# Variants of a nanobody against an ISL3 transposase helix-turn-helix domain

The target was the helix-turn-helix domain of an ISL3 family transposase from Kurthia.

Target sequence: MHTFFNIPRTIQLDFIDDILYATPKRDKICPCGGKRHLHHKKEQDIRHSYTYEYGTITIRLTMYYERCQTCHVTTRHDGGLDVIHKTTANYRKLVKTVATEHSLGHAANQFDVPKATIQGWMRE

Starting nanobody, numbered sequentially along the chain: QVQLVESGGGLVQPGGSLRLSCVASGFTYSPYGIYIMGWFRQAPGKEREGLSRIIVAGDSLTSYSDSVKGRFTISRDNAKNTVYLQMNSLKPEDTAVYYCARGRLGKSFTDESSYWGQGTQVTVSS

Computed backbone of the complex, before any changes:
Amino acid sequence: MHTFFNIPRTIQLDFIDDILYATPKRDKICPCGGKRHLHHKKEQDIRHSYTYEYGTITIRLTMYYERCQTCHVTTRHDGGLDVIHKTTANYRKLVKTVATEHSLGHAANQFDVPKATIQGWMRE
Amino acid sequence: QVQLVESGGGLVQPGGSLRLSCVASGFTYSPYGIYIMGWFRQAPGKEREGLSRIIVAGDSLTSYSDSVKGRFTISRDNAKNTVYLQMNSLKPEDTAVYYCARGRLGKSFTDESSYWGQGTQVTVSS
Repeated sequence: MHTFFNIPRTIQLDFIDDILYATPKRDKICPCGGKRHLHHKKEQDIRHSYTYEYGTITIRLTMYYERCQTCHVTTRHDGGLDVIHKTTANYRKLVKTVATEHSLGHAANQFDVPKATIQGWMRE
Repeated sequence: QVQLVESGGGLVQPGGSLRLSCVASGFTYSPYGIYIMGWFRQAPGKEREGLSRIIVAGDSLTSYSDSVKGRFTISRDNAKNTVYLQMNSLKPEDTAVYYCARGRLGKSFTDESSYWGQGTQVTVSS
């Protein structure tokens, strides 16, 4: 399951009512050495992968908003998937690869993503 | 081309057990793809009820409805292109026609891309 979807083993996967849920472990220790407390969490549908047979593969990801009690820094934890605008880094890499190997227009059509958005990802 | 055939139904006493089989043809349970199978039932005058689902993508994950959790177990045998439903501690309320179906990730089983078997009768009675 994890290897097939290129998802870290630190993320718990569950399949309920045709939805693939992804629940990361909390990261309770701040780099400063302090303890993080959970402020709130959010579930969100995130585009993660693509196959010709099934098209876009979406996961329902839990993200944690945590605050260090020592340094007071607030951090969003997404399990290492690097979520930006409901996409993971894995998904954006797939889209950029198609844009590079074929064309920007081909990738925009295949993934239903605006050309300007793909161009922004390619500058990252 | 895809066909699903259920078997293993019949008459059983309350508290008994049955194992249903769902044999697929026209596709294989490949470890290189994603596939989703489900077990459903329908009693006369009632709506079709989802009982259990399995998603396979390398390894597998399973889920169960509250009405059968702890009593029913879904499993697979890829070599035989077969999915099973082990039903234990059967009750008269479990009397229904049982169906297997193949679905797709993110799609309802009622979607036209889903495949359904013809059903097998299970009757739980003294």

All structures and binding effects described here were computed and remain to be confirmed by experiment.

## 1. G33A

The CDR1 mutation G33A was predicted to be tolerated, with no clear change in binding. Alanine, like glycine, only grazed target F4, so the added methyl group apparently found little to bury. Binder R53 gained a contact with target F15, but the starting design remained the current lead.

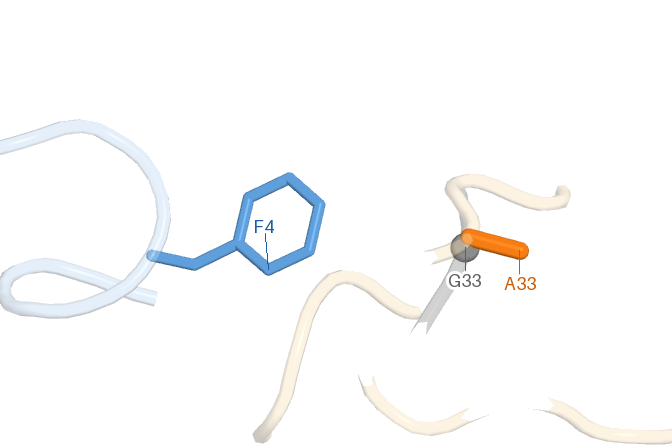
G33A beside target F4, with the old residue in gray, the new one in orange and the target in blue. Dashes in these pictures mark polar contacts in a single prediction; some don't hold up in repeat predictions, and the text doesn't count them.

## 2. G58Y

G58Y, in CDR2, gave a predicted loss and was not retained. The glycine had lightly touched target F4, whereas the variant could not be placed reliably on the target. The loop may need a small or flexible residue here.

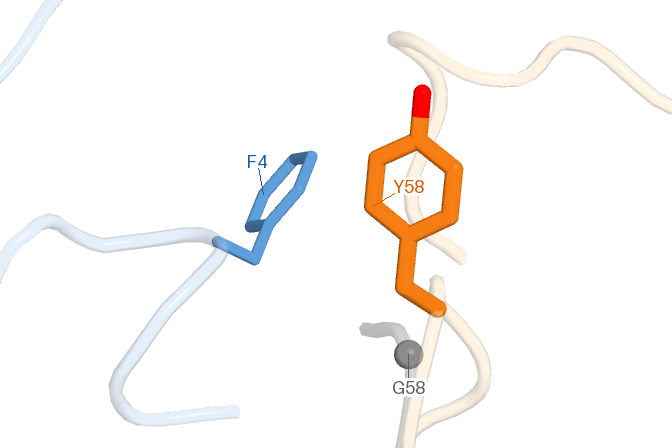
G58Y shown with target F4.

## 3. R104K

R104K, in CDR3, was predicted to strengthen binding and became the current lead. Arginine had rested against target Y54 and hydrogen-bonded to the backbone of target E53. Lysine kept only the Y54 contact.

Elsewhere, binder D59 gained packing and a hydrogen bond to the backbone of target M1, and a backbone hydrogen bond to target Y54 passed from binder I34 to G103. Since lysine added no contact itself, the benefit may have come from these adjustments in the loops.

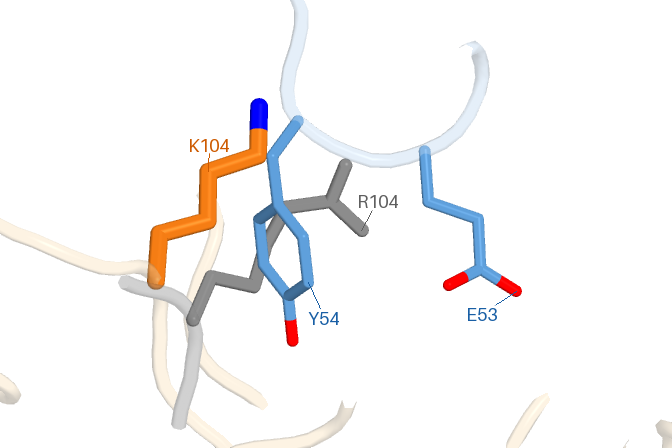
R104K with target E53 and Y54.

## 4. R102I

The predicted effect of R102I, in CDR3, was neutral, and the current lead was kept. Arginine had made marginal contact with target E53 and Y54, and isoleucine found no steady partner. Backbone hydrogen bonds from binder A57 to target M1 and from binder G103 to target Y54 also disappeared, so the contacts did not fully explain the tolerance.

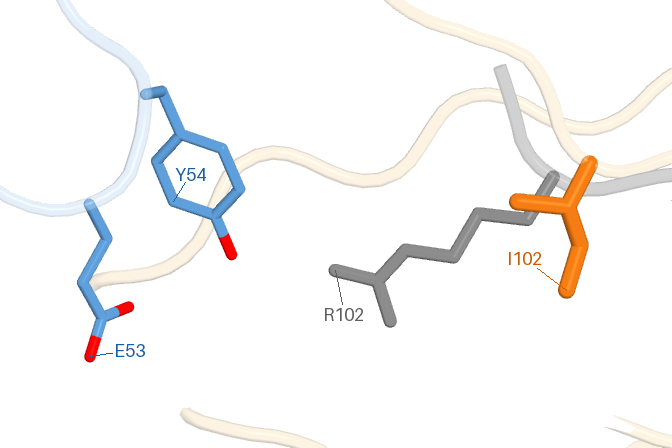
R102I with target E53 and Y54.

## 5. I36V and D59F

Combining I36V in CDR1 with D59F in CDR2 produced a large predicted loss, and neither was retained. In the current lead, binder I36 lay against target F15, while binder D59 contacted target M1 and hydrogen-bonded to its backbone. The variant had no dependable binding geometry. Valine has less reach than isoleucine, and phenylalanine cannot reproduce a carboxylate's hydrogen bond, so either mutation or both could have been responsible.

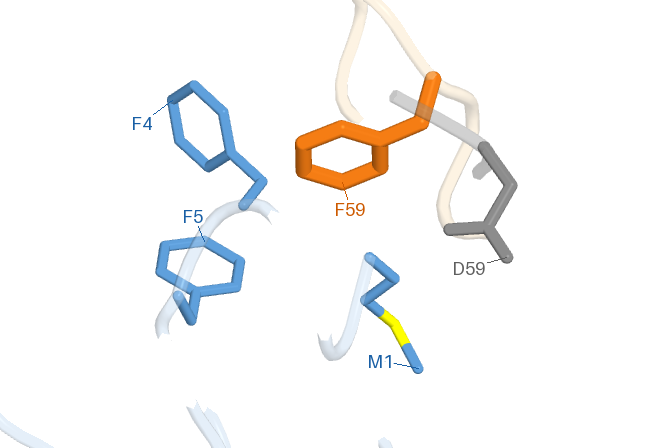
D59F with target M1, F4 and F5.

## 6. S60M

S60M, in CDR2, was predicted to be highly damaging and was set aside. Serine had only brushed target M1, and the variant's placement was uncertain. So slight a contact did not explain the size of the loss, although a small polar residue might help this loop keep its shape.

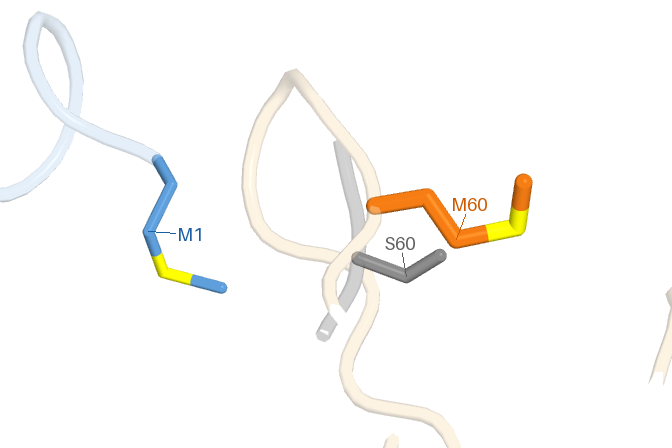
S60M beside target M1.

## 7. G33P

G33P was inferior by the score, leaving the current lead in place. Proline kept the same glancing contact with target F4, while the backbone hydrogen bond to target Y54 moved from binder G103 back to I34. Proline's restricted backbone may have suited CDR1 poorly, but the contacts showed no clear cause.

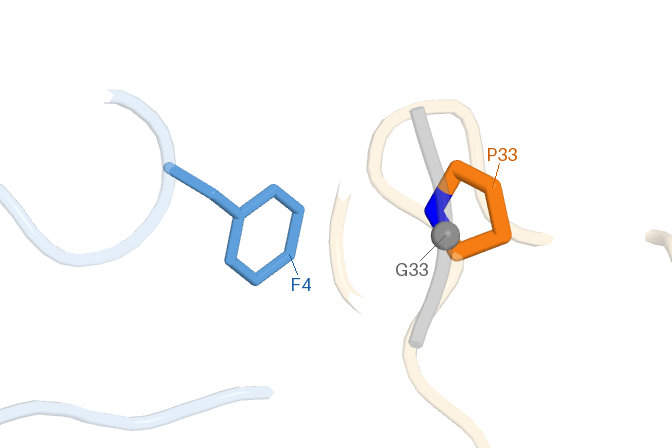
G33P beside target F4.

## 8. G33Y

G33Y was predicted to weaken binding and was not carried forward. Tyrosine only skimmed target F4 and E53. Binder R102 gained a salt bridge with target E53, and binder I34 again replaced G103 in bonding to target Y54. Given that alanine was tolerated, the result suggested that a bulky ring with little to pack against was a liability here.

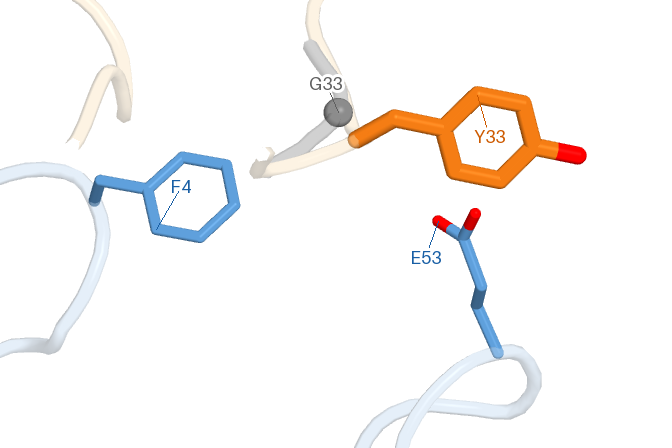
G33Y with target F4 and E53.

## 9. A57G and L105F

The predicted effect of A57G in CDR2 together with L105F in CDR3 was strongly negative, and both were dropped. Binder A57 had nestled against target M1, F4 and F5, with a main-chain hydrogen bond to M1. Binder L105 had contacted target F15, L20 and I57.

No reliable complex emerged for the variant. Glycine removes a packing methyl group and loosens the backbone, while phenylalanine changes the shape of a hydrophobic contact, but their effects could not be separated.

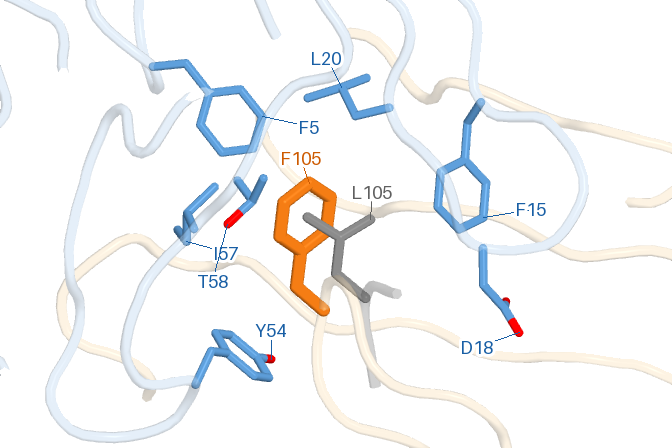
L105F with target residues including F15, L20 and I57.

## 10. S108N

S108N, in CDR3, left predicted binding essentially unchanged and was not adopted. Serine and asparagine both made only faint contact with target D18, consistent with a peripheral position that accepts either polar side chain.

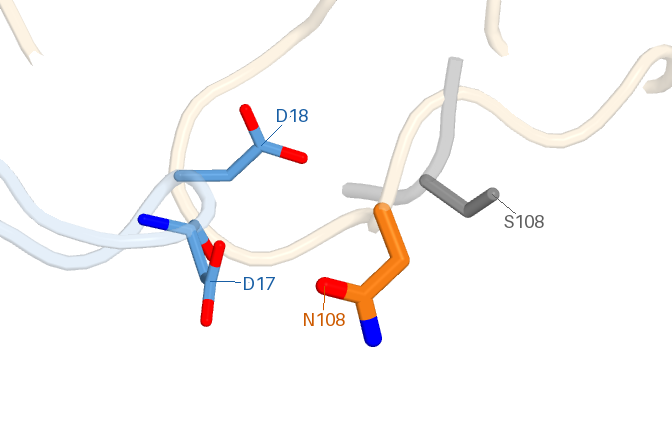
S108N with target D17 and D18.

## 11. G33S and I34L

The paired CDR1 mutations G33S and I34L gave a predicted gain and joined R104K in the current lead. Serine, like glycine, scarcely met target F4. Leucine kept isoleucine's contacts with target F4, F5 and Y54, lost that with target T51, and took over the backbone hydrogen bond to Y54 from binder G103. Binder R102 formed a salt bridge with target E53, while binder A57 lost contact with target F5.

The same salt bridge and hydrogen-bond exchange had accompanied the predicted loss with G33Y, so they were unlikely to be the whole explanation. Leucine may have fitted the aromatic cluster better, but neither mutation was tested alone.

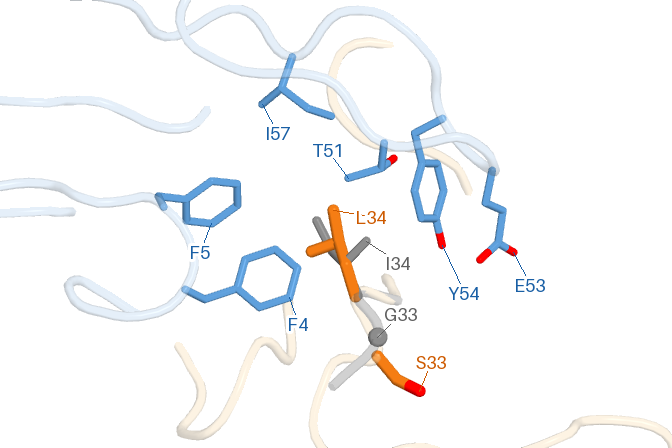
G33S and I34L with target residues including F4, F5, T51 and Y54.

## 12. L105Y

L105Y was predicted to be advantageous and was added to the current lead. Leucine had contacted target F15 and I57. Tyrosine gave up F15 but lay against target I19, L20, Y54, I57 and T58, and hydrogen-bonded to the backbones of L20 and T58. Binder I55 also reached target L20, and binder G103 regained its backbone bond to target Y54.

Tyrosine probably suited this site because its ring could cover hydrophobic side chains while its hydroxyl engaged backbone groups on the target's strands.

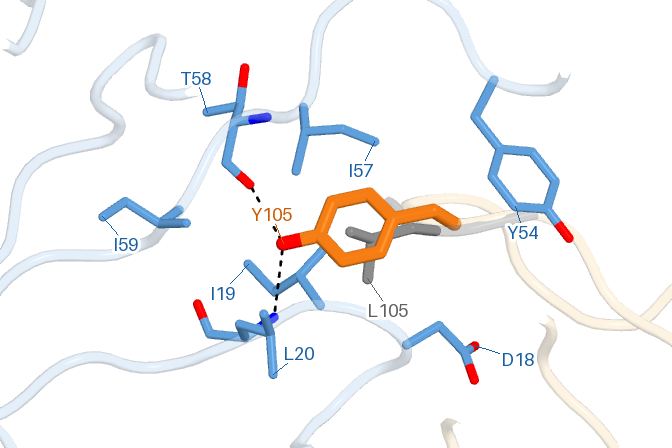
L105Y with target residues including I19, L20, Y54, I57 and T58.

## 13. I54V

The CDR2 mutation I54V was far inferior by the score, so isoleucine was kept. Both residues made minimal contact with target F15, and the only interaction lost was the backbone hydrogen bond from binder G103 to target Y54. That bond had been lost without penalty in other variants, so it was an unconvincing explanation. Isoleucine may instead have supported the nanobody's own loop structure.

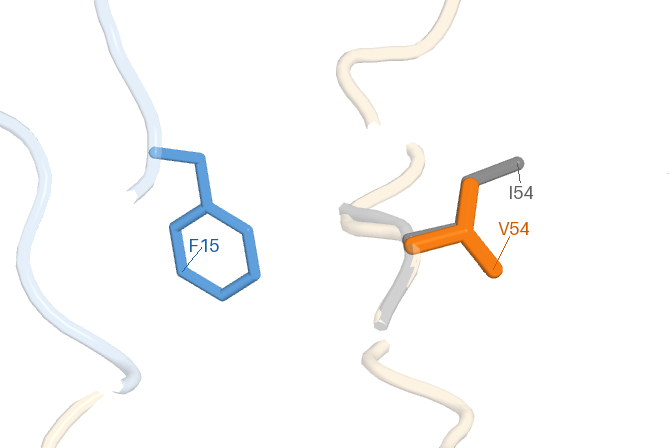
I54V beside target F15.

## 14. G106K

G106K, in CDR3, was predicted to weaken binding greatly and was rejected. Glycine had formed a main-chain hydrogen bond with target D18, which lysine exchanged for slight contact with target T56 and T58. Binder Y105 gained target F15 but lost I19, binder I55 lost target L20, and binder G103 no longer bonded to target Y54. These changes suggested that a long side chain disturbed the close approach of CDR3 that glycine allowed.

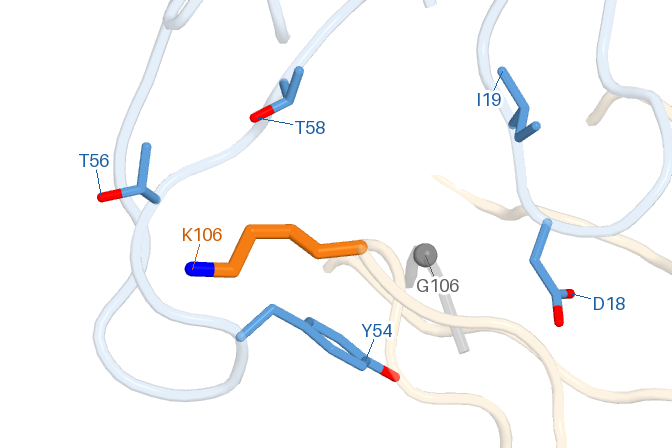
G106K with target residues including D18, T56 and T58.

## 15. Y105F

Y105F resulted in a predicted loss, and tyrosine stayed. Phenylalanine still contacted target L20, Y54 and I57, but lost the packing with target I19 and T58 and the hydrogen bonds to the L20 and T58 backbones. Binder I55 lost target L20, and the backbone bonds of binder G103 and G106 disappeared, although binder R53 gained packing with target D18. Because the mutation removed only a hydroxyl, it supported the inference that this group helped anchor CDR3.

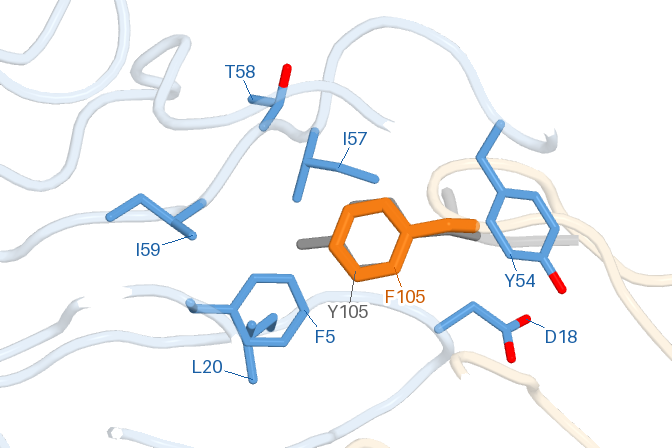
Y105F with target residues including L20, Y54, I57 and T58.

## Final design and the target's preferences

The best design was variant 12, which carried G33S, I34L, R104K and L105Y. It showed a large predicted gain over the start, and its interface was modelled with moderate confidence.

Final sequence: QVQLVESGGGLVQPGGSLRLSCVASGFTYSPYSLYIMGWFRQAPGKEREGLSRIIVAGDSLTSYSDSVKGRFTISRDNAKNTVYLQMNSLKPEDTAVYYCARGKYGKSFTDESSYWGQGTQVTVSS

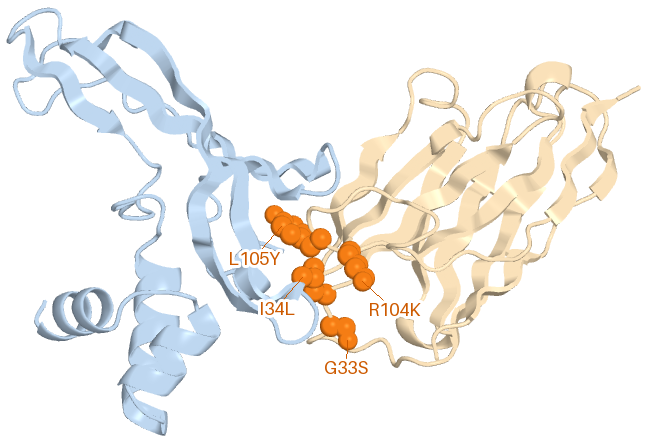
The final complex, with the target in pale blue, the binder in pale orange and side chains that differ from the start as orange spheres.

The predictions favored hydrophobic coverage of two target patches. Binder L34 and A57 covered the region of target M1, F4, F5 and Y54, while binder I36, I55 and L61 gathered around target F15. Binder R53 and R102 added salt bridges to target D18 and E53, respectively, although R102 had been replaceable before its bridge formed.

In the binder's CDR3, the predictions favored tyrosine at 105, combining ring packing with hydrogen bonds to the target backbone, flanked by lysine rather than arginine at 104 and by glycine at 106. They disfavored proline or tyrosine at binder position 33, where small residues were accepted, as well as the larger side chains tried at 58, 60 and 106 and the shortening of binder I54. I36V with D59F, and A57G with L105F, were disfavored as pairs. Slight contact with the target was therefore no assurance that a position could be changed freely.